# Reshaping a nanobody interface on an NTF2 family protein

The target is a nuclear transport factor 2 (NTF2) family protein from Thalassotalea, and the binder is a nanobody.

Target sequence: MRVLRSFFIAFTLLTLSLQANAEAEFPPSFQPVIDIFSGLSDGDKDKVKNSVTDDFILLEQGEVWDLEITLSIVKGPIPRTNGFNIISSDIRDDLALYNYWTQSKIGEGDNPSVITWLESVVVVKTDQGWKLQQFHSTKVPPEKVPADLKVIEAR

Starting binder sequence: QVQLQESGGGLVQAGGSLRLSCAASGIIVSEAEVAWYRQTPGKQRERIAIIHEDGIIRYVDSVKGRFTISRDDAKNTMYLQMNSLIPEDTAVYYCNLILFRPFYIDEFWGRGTQVTVSS

Here is the predicted structure of the unmutated complex.
């Protein structure tokens, strides 16, 4: 009886640790998405630059931005958190496609602005790891955000 | 070319009312987070009312119950109804619109309109 309790406790702690790591972890090819948003939140131009390919292209609201334009808008730190919910993915040896929700909370205090996007990305594997090659974003009107949308915050 | 034009300011006696308007061009008001700010000489600009992106409305305590922010999407215009005015409400009032983008905030300001409340 005591040995079974000790095994149950150790087994439970191990399974909880494995489950927490699996649930909190995004696939490695998604990390550049997390990093570019973290870099924007922190005002870290190097983190943004290291998250993308040299031929990176951003598409949003009728605009086309290359890397130079994208870096030009990186400012100092802003109070912003970002969460993600992967809708679908196609992960290959050196290419990954993702469709996902992003939800950001912007501003200090108890009344942040809550903004939701639907996003699609192309991620490529380089000698220096996975990098974003293409990013497309559409802002979601608040009335179209699913009431049960759950995002996982990540940095 | 985004332009914001405030109107409706002026001189009013204490206890009176004014309605400020902010007509927008080059931006769709219903797609933006909209706010009113005010500034007295020597002080920083203060946000007094906001309609957040999700439609939630907030006021600072000093104007709560007296001021009402609204918008008319058909006219692409936002408003501030100001009732029970007191001399402390004397300030330049600015409209403010924010478009949120994945990577940055696109923020616009009007030129301001003077409100003067006489005792």
């Amino acid at each position: 009886m005591r040995v079974l309790r000790s095994f149950f406790i150790a087994f439970t702690l191990l399974t909880l640790s494995l489950q927490a790591n699996a649930e909190a972890e995004f696939p490695p090819s998604f990390q550049p998405v997390i990093d570019i948003f973290s870099g924007l939140s922190d005002g870290d131009k190097d983190k943004v630059k290291n998250s993308v390919t040299d031929d990176f292209i951003l598409l949003e609201q009728g605009e086309v931005w290359d890397l130079e334009i994208t870096l030009s808008i990186v400012k100092g730190p802003i109070p912003r958190t970002n969460g993600f919910n992967i809708i679908s993915s196609d992960i290959r040896d050196d290419l990954a496609l993702y469709n996902y929700w992003t939800q950001s909370k912007i501003g200090e205090g108890d009344n942040p602005s809550v903004i939701t996007w639907l996003e699609s990305v192309v991620v490529v594997k380089t000698d220096q790891g996975w990098k974003l090659q293409q990013f497309h974003s559409t802002k979601v009107p608040p009335e179209k955000v699913p009431a049960d949308l759950k995002v996982i915050e990540a940095r | 070319q985004v332009q914001l034009q405030e109107s409706g300011g002026g001189l009013v006696q204490a206890g009176g009312s004014l309605r400020l308007s902010c007509a927008a061009s080059g931006i769709i008001v219903s797609e933006a987070e909209v706010a009113w700010y005010r500034q007295t000489p020597g002080k920083q600009r203060e946000r007094i009312a906001i309609i957040h992106e999700d439609g939630i409305i907030r006021y600072v305590d000093s104007v709560k119950g007296r001021f009402t922010i609204s918008r008319d999407d058909a006219k692409n215009t936002m408003y501030l109804q100001m009732n029970s005015l007191i001399p402390e409400d004397t300030a330049v009032y600015y409209c403010n619109l924010i478009l949120f983008r994945p990577f940055y905030i696109d923020e616009f300001w009007g030129r301001g309109t003077q409100v003067t409340v006489s005792s």

Every structure and every binding effect described here was computed, and none was measured.

## The CDR3 tip and its nonpolar pocket

The first candidate carried two mutations in the binder's CDR3 loop, F103P and I105Y, or F103->P and I105->Y in the notation used from here on (binder residues are counted straight along the chain). In the parent, the starting binder, F103 sat in a greasy pocket of the target formed by I36, F37, L40, L58, T70 and F135, while I105 rested against the target's I106. With both mutations in place, the binder was predicted to bind the target worse. The model gave no dependable placement for either new side chain, so their contacts cannot be described. One plausible reason is that proline, smaller than phenylalanine and without an aromatic ring, fills such a pocket less well, but the pair was not separated. The parent stayed as it was.

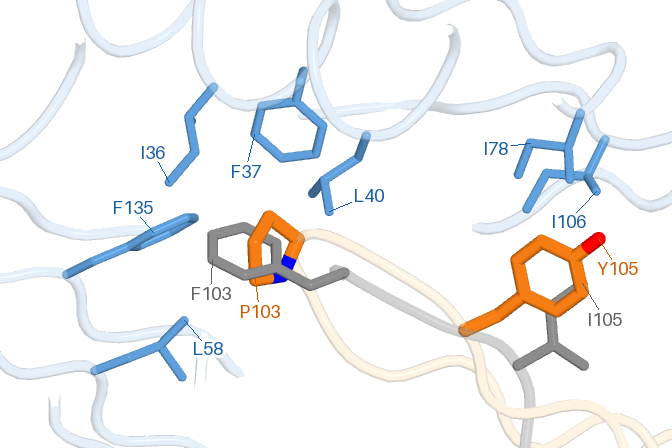
F103->P and I105->Y, with the old side chains in gray, the new ones in orange and target residues including I36, L40, L58, I106 and F135 in blue. Here and below, any dashes link polar atoms that lie close in one sampled model; the discussion ignores those that don't recur across predictions.

The second candidate also changed two CDR3 residues, F100->W and F103->H. F100 lay against the target's I106, S113, I115 and W117, a mostly nonpolar strand surface, and F103 filled the pocket just described. The annotation for this pair was strongly affinity-reducing, as a prediction. Again neither new side chain was placed reliably. Histidine is more polar than phenylalanine, which probably suits a nonpolar pocket poorly, but the share owed to each mutation is unknown. The parent was kept.

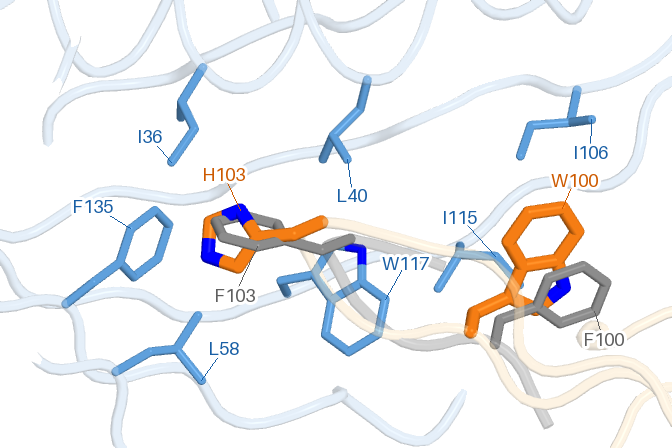
F100->W and F103->H, shown with target residues I36, L40, L58, I106, I115, W117 and F135.

The third candidate made one mutation between those two aromatics, P102->A. P102 touched the target's F37, E60, W117 and S137, and its backbone formed an H-bond to R80. Predicted binding to the target was improved, tentatively. A102 gave up the contacts with F37 and S137 but rested on W117 and F135, and its backbone now formed H-bonds to both E60 and R80. Alanine lacks proline's rigid ring, which may have let the backbone settle into the extra H-bond. P102->A was carried forward, and the binder with A102 became the parent.

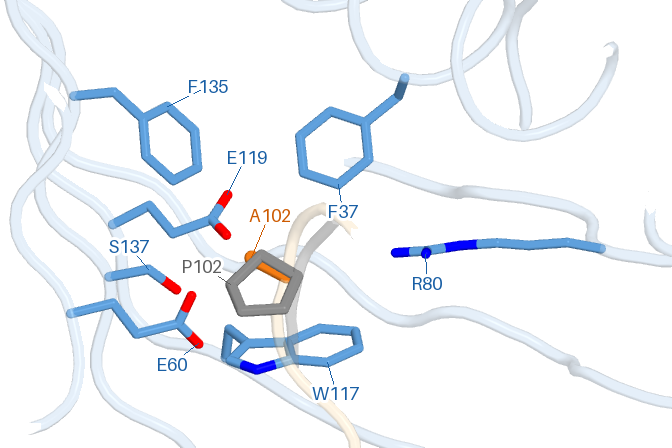
P102->A, shown with target residues F37, E60, R80, W117, F135 and S137.

The fourth candidate returned to the pocket with F103->M, where the phenylalanine still touched I36, F37, L40, L58, T70 and F135. Under this mutation, the interface was predicted to become neither stronger nor weaker. M103 kept all of those neighbors except T70. Methionine is long, flexible and nonpolar, so it can plausibly fill much of the same space without a ring. With no predicted gain, F103 stayed.

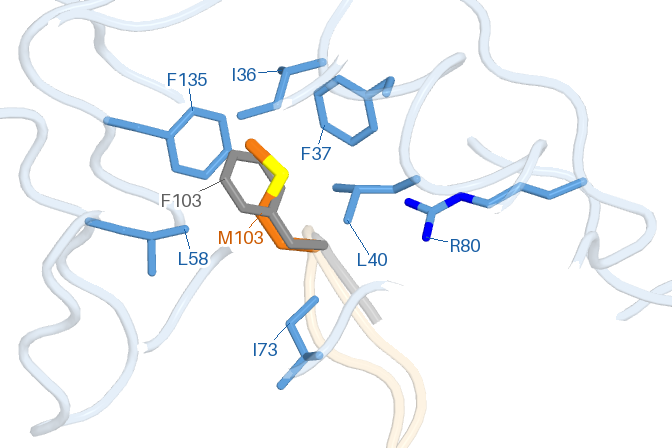
F103->M, shown with target residues I36, F37, L40, L58 and F135.

## CDR2 and the shoulders of CDR3

The next candidate joined a CDR2 mutation, D54->N, to a CDR3 mutation, F100->W. D54 touched the target's P142, and F100 covered I106, S113 and I115. With both in place, the binder was predicted to bind the target far worse. Yet N54 still touched P142, and W100 still covered the same three residues. Nearby, the binder's R58 lost its H-bond to N111 while H52 gained one there. These contacts do not account for so large a drop. Tryptophan's greater bulk may fit this site at a cost that a list of contacts does not show. The parent was unchanged.

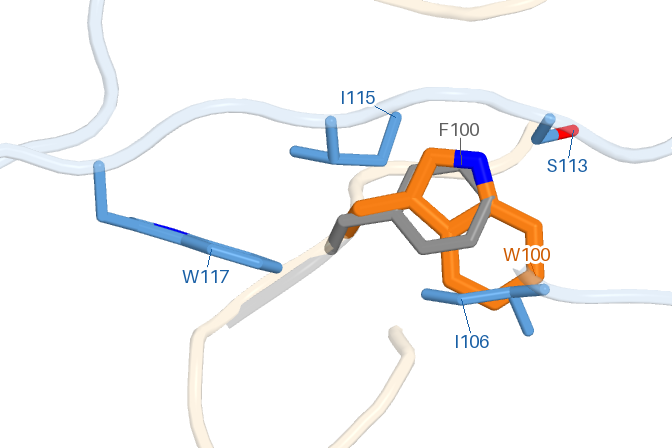
F100->W, from the candidate that also carried D54->N, shown with target residues I106, S113, I115 and W117.

R101->M came next, alone. R101 was a positively charged side chain beside an acidic part of the target, touching E60 and forming a salt bridge with E63. The annotation was affinity-neutral, as a prediction. M101 lost the salt bridge but lay against E60 and Q61, and the backbone of the neighboring F100 gained an H-bond to K139. The new contacts may have offset the lost charge pairing. The mutation was not carried forward at this point.

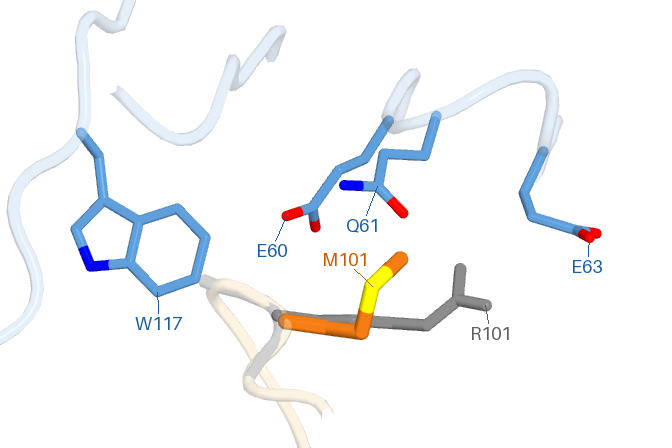
R101->M, shown with target residues E60, Q61 and E63.

F100->V then tested a smaller side chain where the phenylalanine met I106, S113 and I115. Predicted binding was reduced, tentatively. V100 touched I106, I115 and W117, and its backbone formed an H-bond to K139, but contact with S113 was gone. Valine is nonpolar yet much smaller and has no ring, so it probably covered this surface less fully. F100 stayed.

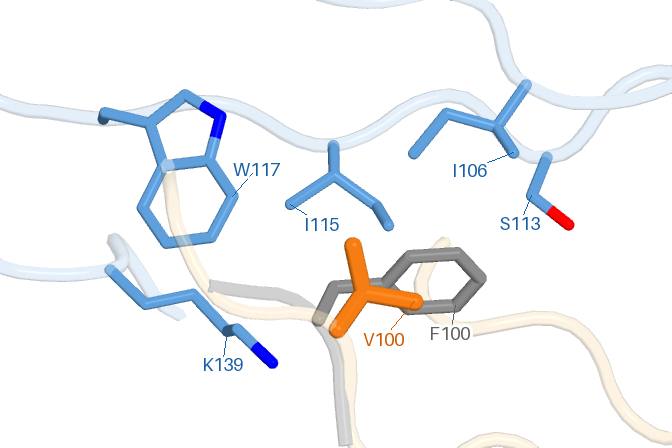
F100->V, shown with target residues I106, S113, I115, W117 and K139.

L99->Y changed the residue next door. L99 had only slight contact with the target, near K139. The interface was predicted to become neither stronger nor weaker. Y99 formed an H-bond to Q61 and lay against Q61 and K139, while the backbone of F100 again gained an H-bond to K139. Tyrosine clearly had more to touch with, yet these additions brought no predicted benefit, and the contacts do not say why. L99 was retained.

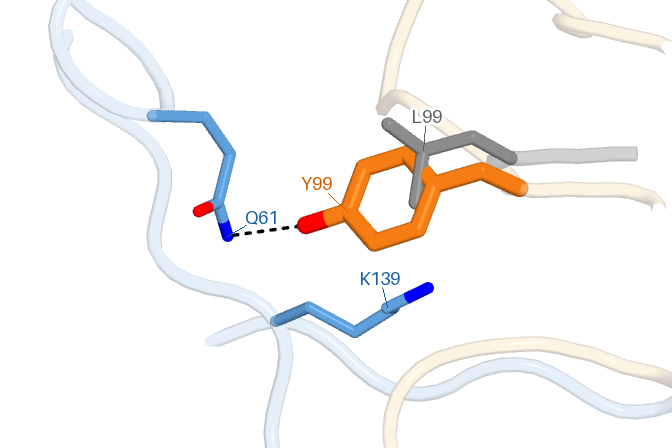
L99->Y, shown with target residues Q61 and K139.

## Around K139, and back to the pocket

The following candidate combined E53->W in CDR2 with R101->M in CDR3. E53 touched I115 and K139 and formed a salt bridge with K139; R101 had the contacts with E60 and E63 described above. With both mutations in place, the binder was predicted to bind the target better. W53 exchanged the salt bridge for broad contact with I115, K139 and P142, while M101 lay against E60 and Q61. Because R101->M alone had been neutral on this same parent, the gain points toward W53, though the two may also have worked together. Tryptophan's large aromatic surface plausibly suits this mixed patch. Both mutations were carried forward, giving a parent with W53, M101 and A102.

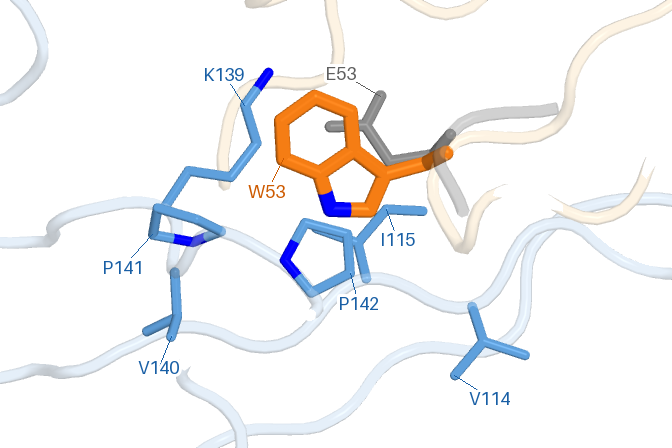
E53->W, from the candidate that also carried R101->M, shown with target residues I115, K139, V140, P141 and P142.

A102->T revisited the position between the aromatics. A102 rested on W117 and F135, with backbone H-bonds to E60 and R80. The annotation was affinity-neutral, as a prediction. T102 kept all of this, touched F37 and S137 as well, and added side-chain H-bonds to E60 and S137. Nothing in the contacts explains why those additions earned no predicted gain; the cost of burying a more polar side chain is one possibility. A102 stayed.

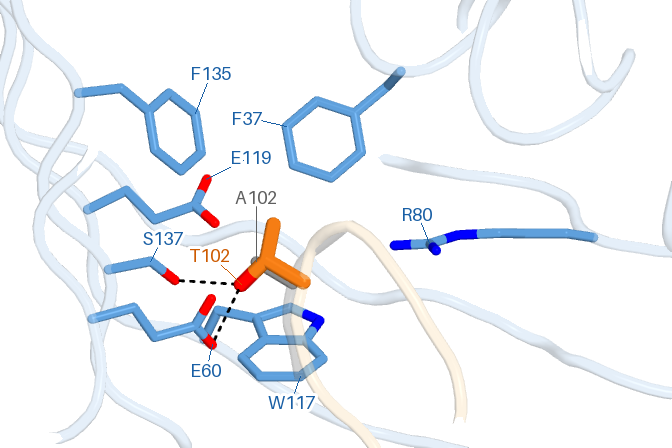
A102->T, shown with target residues F37, E60, R80, W117, F135 and S137.

The next candidate paired E33->L in CDR1 with F103->I in CDR3. E33 formed an H-bond to S113, and F103 filled its pocket, now also touching F56. Predicted binding was greatly reduced, tentatively. L33 could not form the H-bond with its nonpolar side chain and was left with only slight contact with S113. I103 touched L40, L58, W65, I73 and F135, but no longer I36, F37, F56 or T70. The loss of a polar partner and of pocket filling both fit the result, and this pair cannot rank them. The parent was kept.

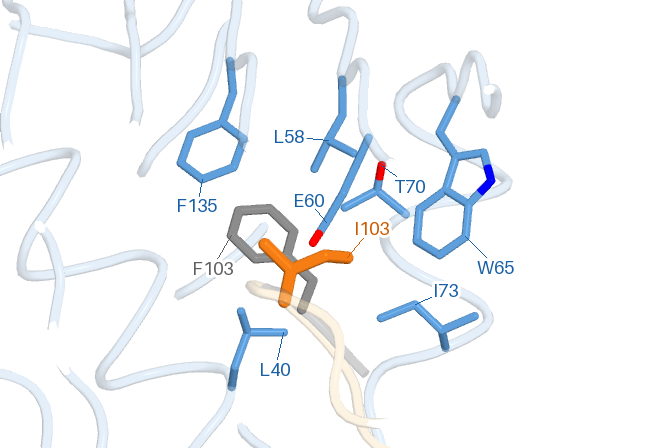
F103->I, from the candidate that also carried E33->L, shown with target residues L40, L58, W65, I73 and F135.

H52->K and W53->E then changed two neighbors in CDR2. H52 had only slight contact with N111 and S113, whereas W53 covered I115, K139 and P142. The interface was predicted to become weaker. K52 formed an H-bond to the backbone of N111 and P112, and E53 regained the salt bridge with K139 while still touching I115. These polar gains apparently did not make up for the lost aromatic surface, although the part played by K52 was not isolated. H52 and W53 stayed.

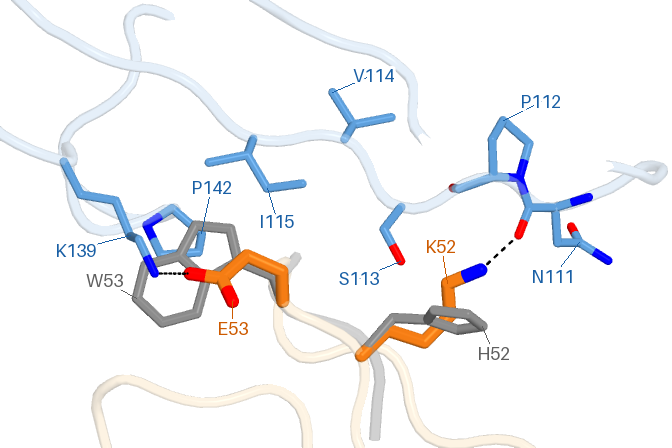
H52->K and W53->E, shown with target residues N111, P112, S113, I115, K139 and P142.

## From W65 to the S113 strand

R58->H in CDR2 was next combined with Y104->K in CDR3. R58 touched N111 and formed an H-bond to it, and Y104 rested on W65 and I73. With both in place, the binder was predicted to bind the target better. H58 still touched N111 but lost its H-bond, and K104 kept W65 but not I73. Around them, R47 gained an H-bond to N111, H52 one to the backbone of N111, and W53 one to the backbone of V140. The smaller histidine may have left room for this rearrangement, but the two mutations were never separated. Both were carried forward, so the parent now held W53, H58, M101, A102 and K104.

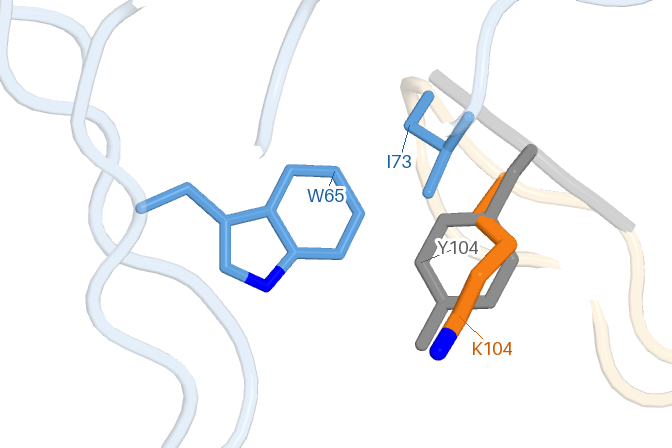
Y104->K, from the candidate that also carried R58->H, shown with target residues W65 and I73.

E33->D and L99->N followed as a pair. E33 formed its H-bond to S113, and L99 had slight contact with Q61 and K139. The annotation was affinity-reducing, as a prediction. D33 kept the H-bond to S113, and N99 formed H-bonds to Q61 and K139. However, the three H-bonds gained in the previous step, from R47, H52 and W53, all disappeared, while H52, W53 and D54 made closer contact with N111, P141 and P142 respectively. Aspartate is shorter than glutamate, which may have shifted how the binder sat, but either mutation could be responsible. The parent was unchanged.

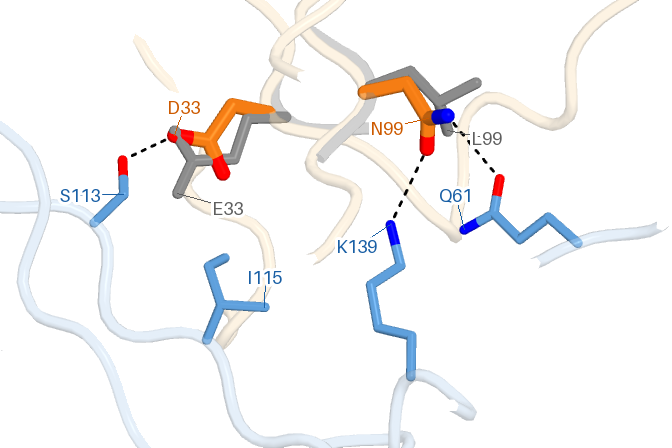
E33->D and L99->N, shown with target residues Q61, S113, I115 and K139.

E33->Y tested the CDR1 position alone, again replacing the glutamate that formed an H-bond to S113. Predicted binding was greatly reduced, tentatively. Y33 lay against I115 and had no H-bond to S113. The H-bonds from R47, H52 and W53 were lost too, while W53 touched V140 and P141 and D54 touched P142. A bulky aromatic seems a poor substitute for a compact, charged side chain here. E33 stayed.

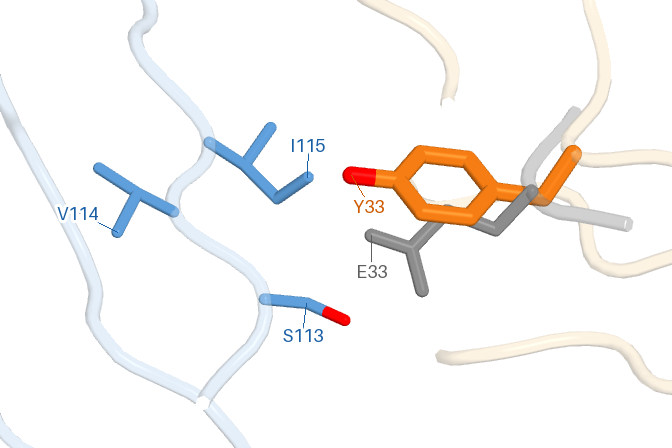
E33->Y, shown with target residues S113, V114 and I115.

L99->P altered the start of CDR3, where L99 only grazed Q61 and K139. The interface was predicted to become weaker. P99 formed a backbone H-bond to K139, but the neighboring A102 lost its contact with F135. Proline's rigid ring limits the shapes a backbone can take, which may have disturbed the loop. L99 was kept.

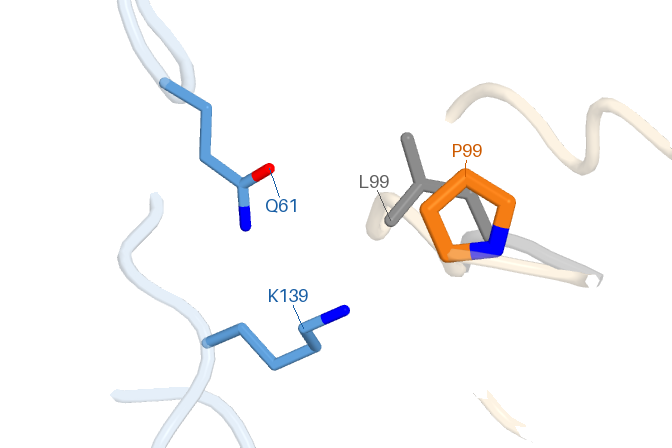
L99->P, shown with target residues Q61 and K139.

D54->I was then paired with L99->S. D54 had slight contact with V114 and P142, and L99 with Q61 and K139. With both in place, the binder was predicted to bind the target worse. I54 rested on V114, but S99 had no lasting contact with the target. Elsewhere, R47 lost its H-bond to N111 and F100 its contact with W117. Serine's small, polar side chain offers little nonpolar surface, which may have contributed, but the pair leaves the cause open. The parent remained.

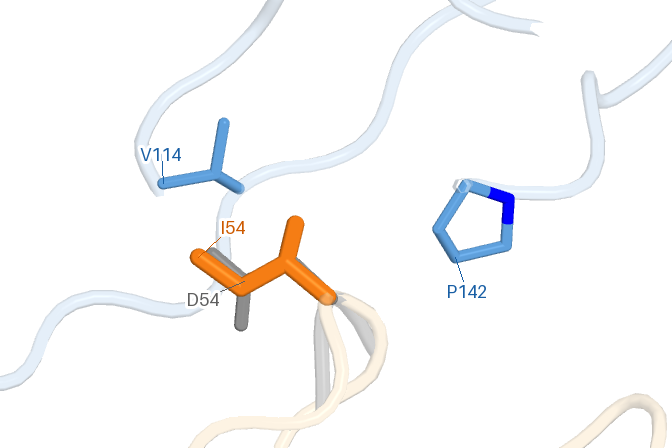
D54->I, from the candidate that also carried L99->S, shown with target residues V114 and P142.

E33->L and K104->Y came together in the next candidate. E33 formed the H-bond to S113, and K104 rested on W65. The annotation was strongly affinity-reducing, as a prediction. L33 was left with slight contact with S113, while Y104 touched both W65 and I73. R47 lost its H-bond to N111, W53 its H-bond to the backbone of V140, and M101 its contact with E63. Losing the charged, polar side chain at position 33 is a likely contributor, since Y104 itself gained a contact, but the pair does not prove it.

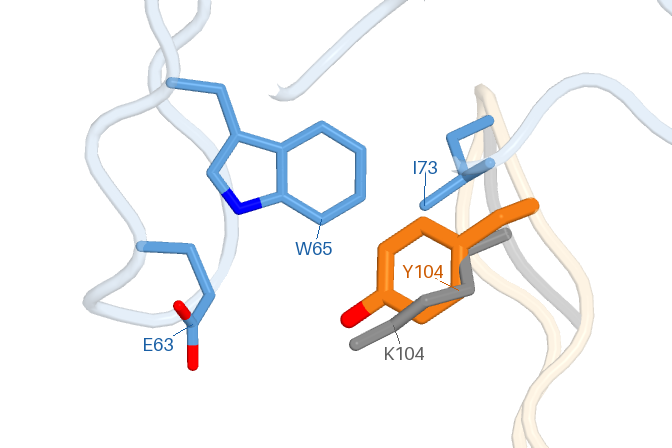
K104->Y, from the candidate that also carried E33->L, shown with target residues E63, W65 and I73.

That was the last trial. The overall best was therefore the parent carrying E53->W, R58->H, R101->M, P102->A and Y104->K, which was predicted to bind far better than the starting binder.

Final binder sequence: QVQLQESGGGLVQAGGSLRLSCAASGIIVSEAEVAWYRQTPGKQRERIAIIHWDGIIHYVDSVKGRFTISRDDAKNTMYLQMNSLIPEDTAVYYCNLILFMAFKIDEFWGRGTQVTVSS

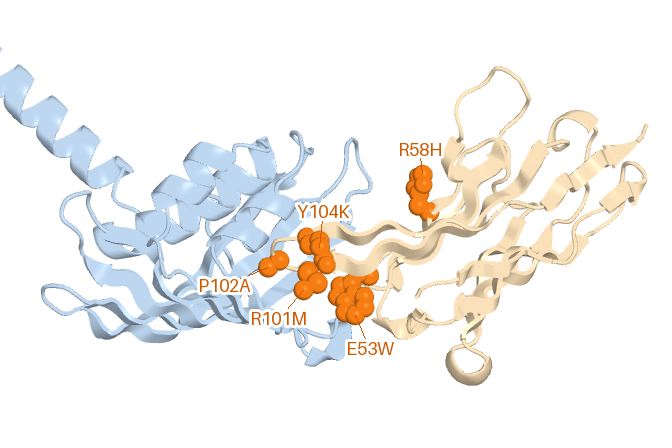
The whole final complex, with the target in pale blue, the binder in pale orange and the side chains that differ from the start as orange spheres.

## What this target wants from a binder

The predictions favor a binder that fills the target's nonpolar pocket, covers the neighboring strands with aromatic surface, and keeps a few well-placed polar contacts at the edge. At position 103, facing I36, L40, L58 and F135, a long nonpolar side chain is favored: phenylalanine and methionine were predicted to be equivalent. Proline, histidine and isoleucine all appeared in weaker candidates, though always beside another mutation. At position 100, phenylalanine is favored against I106, S113, I115 and W117. Valine alone was predicted to be worse, and tryptophan appeared only in pairs that fared far worse.

Position 33 favors glutamate, with its H-bond to S113. Tyrosine there was strongly unfavorable by itself, and leucine and aspartate appeared only in weaker pairs, even though aspartate kept the H-bond. Position 53 appears to favor tryptophan over a salt bridge with K139, with the caution that no candidate changed it alone.

Between the two aromatics, position 102 favors a small residue that leaves the backbone free to form H-bonds to E60 and R80. Alanine was predicted to be better than proline, and threonine no better than alanine. Position 101 tolerates either arginine or methionine beside E60. Histidine at 58 and lysine at 104 are favored as a pair, not as separately proven choices. Position 99 accepts leucine or tyrosine, while proline is best avoided and asparagine and serine remain doubtful.

More contacts did not always mean stronger predicted binding. The predictions favor keeping side chains whose size and polarity suit their surroundings over adding H-bonds for their own sake.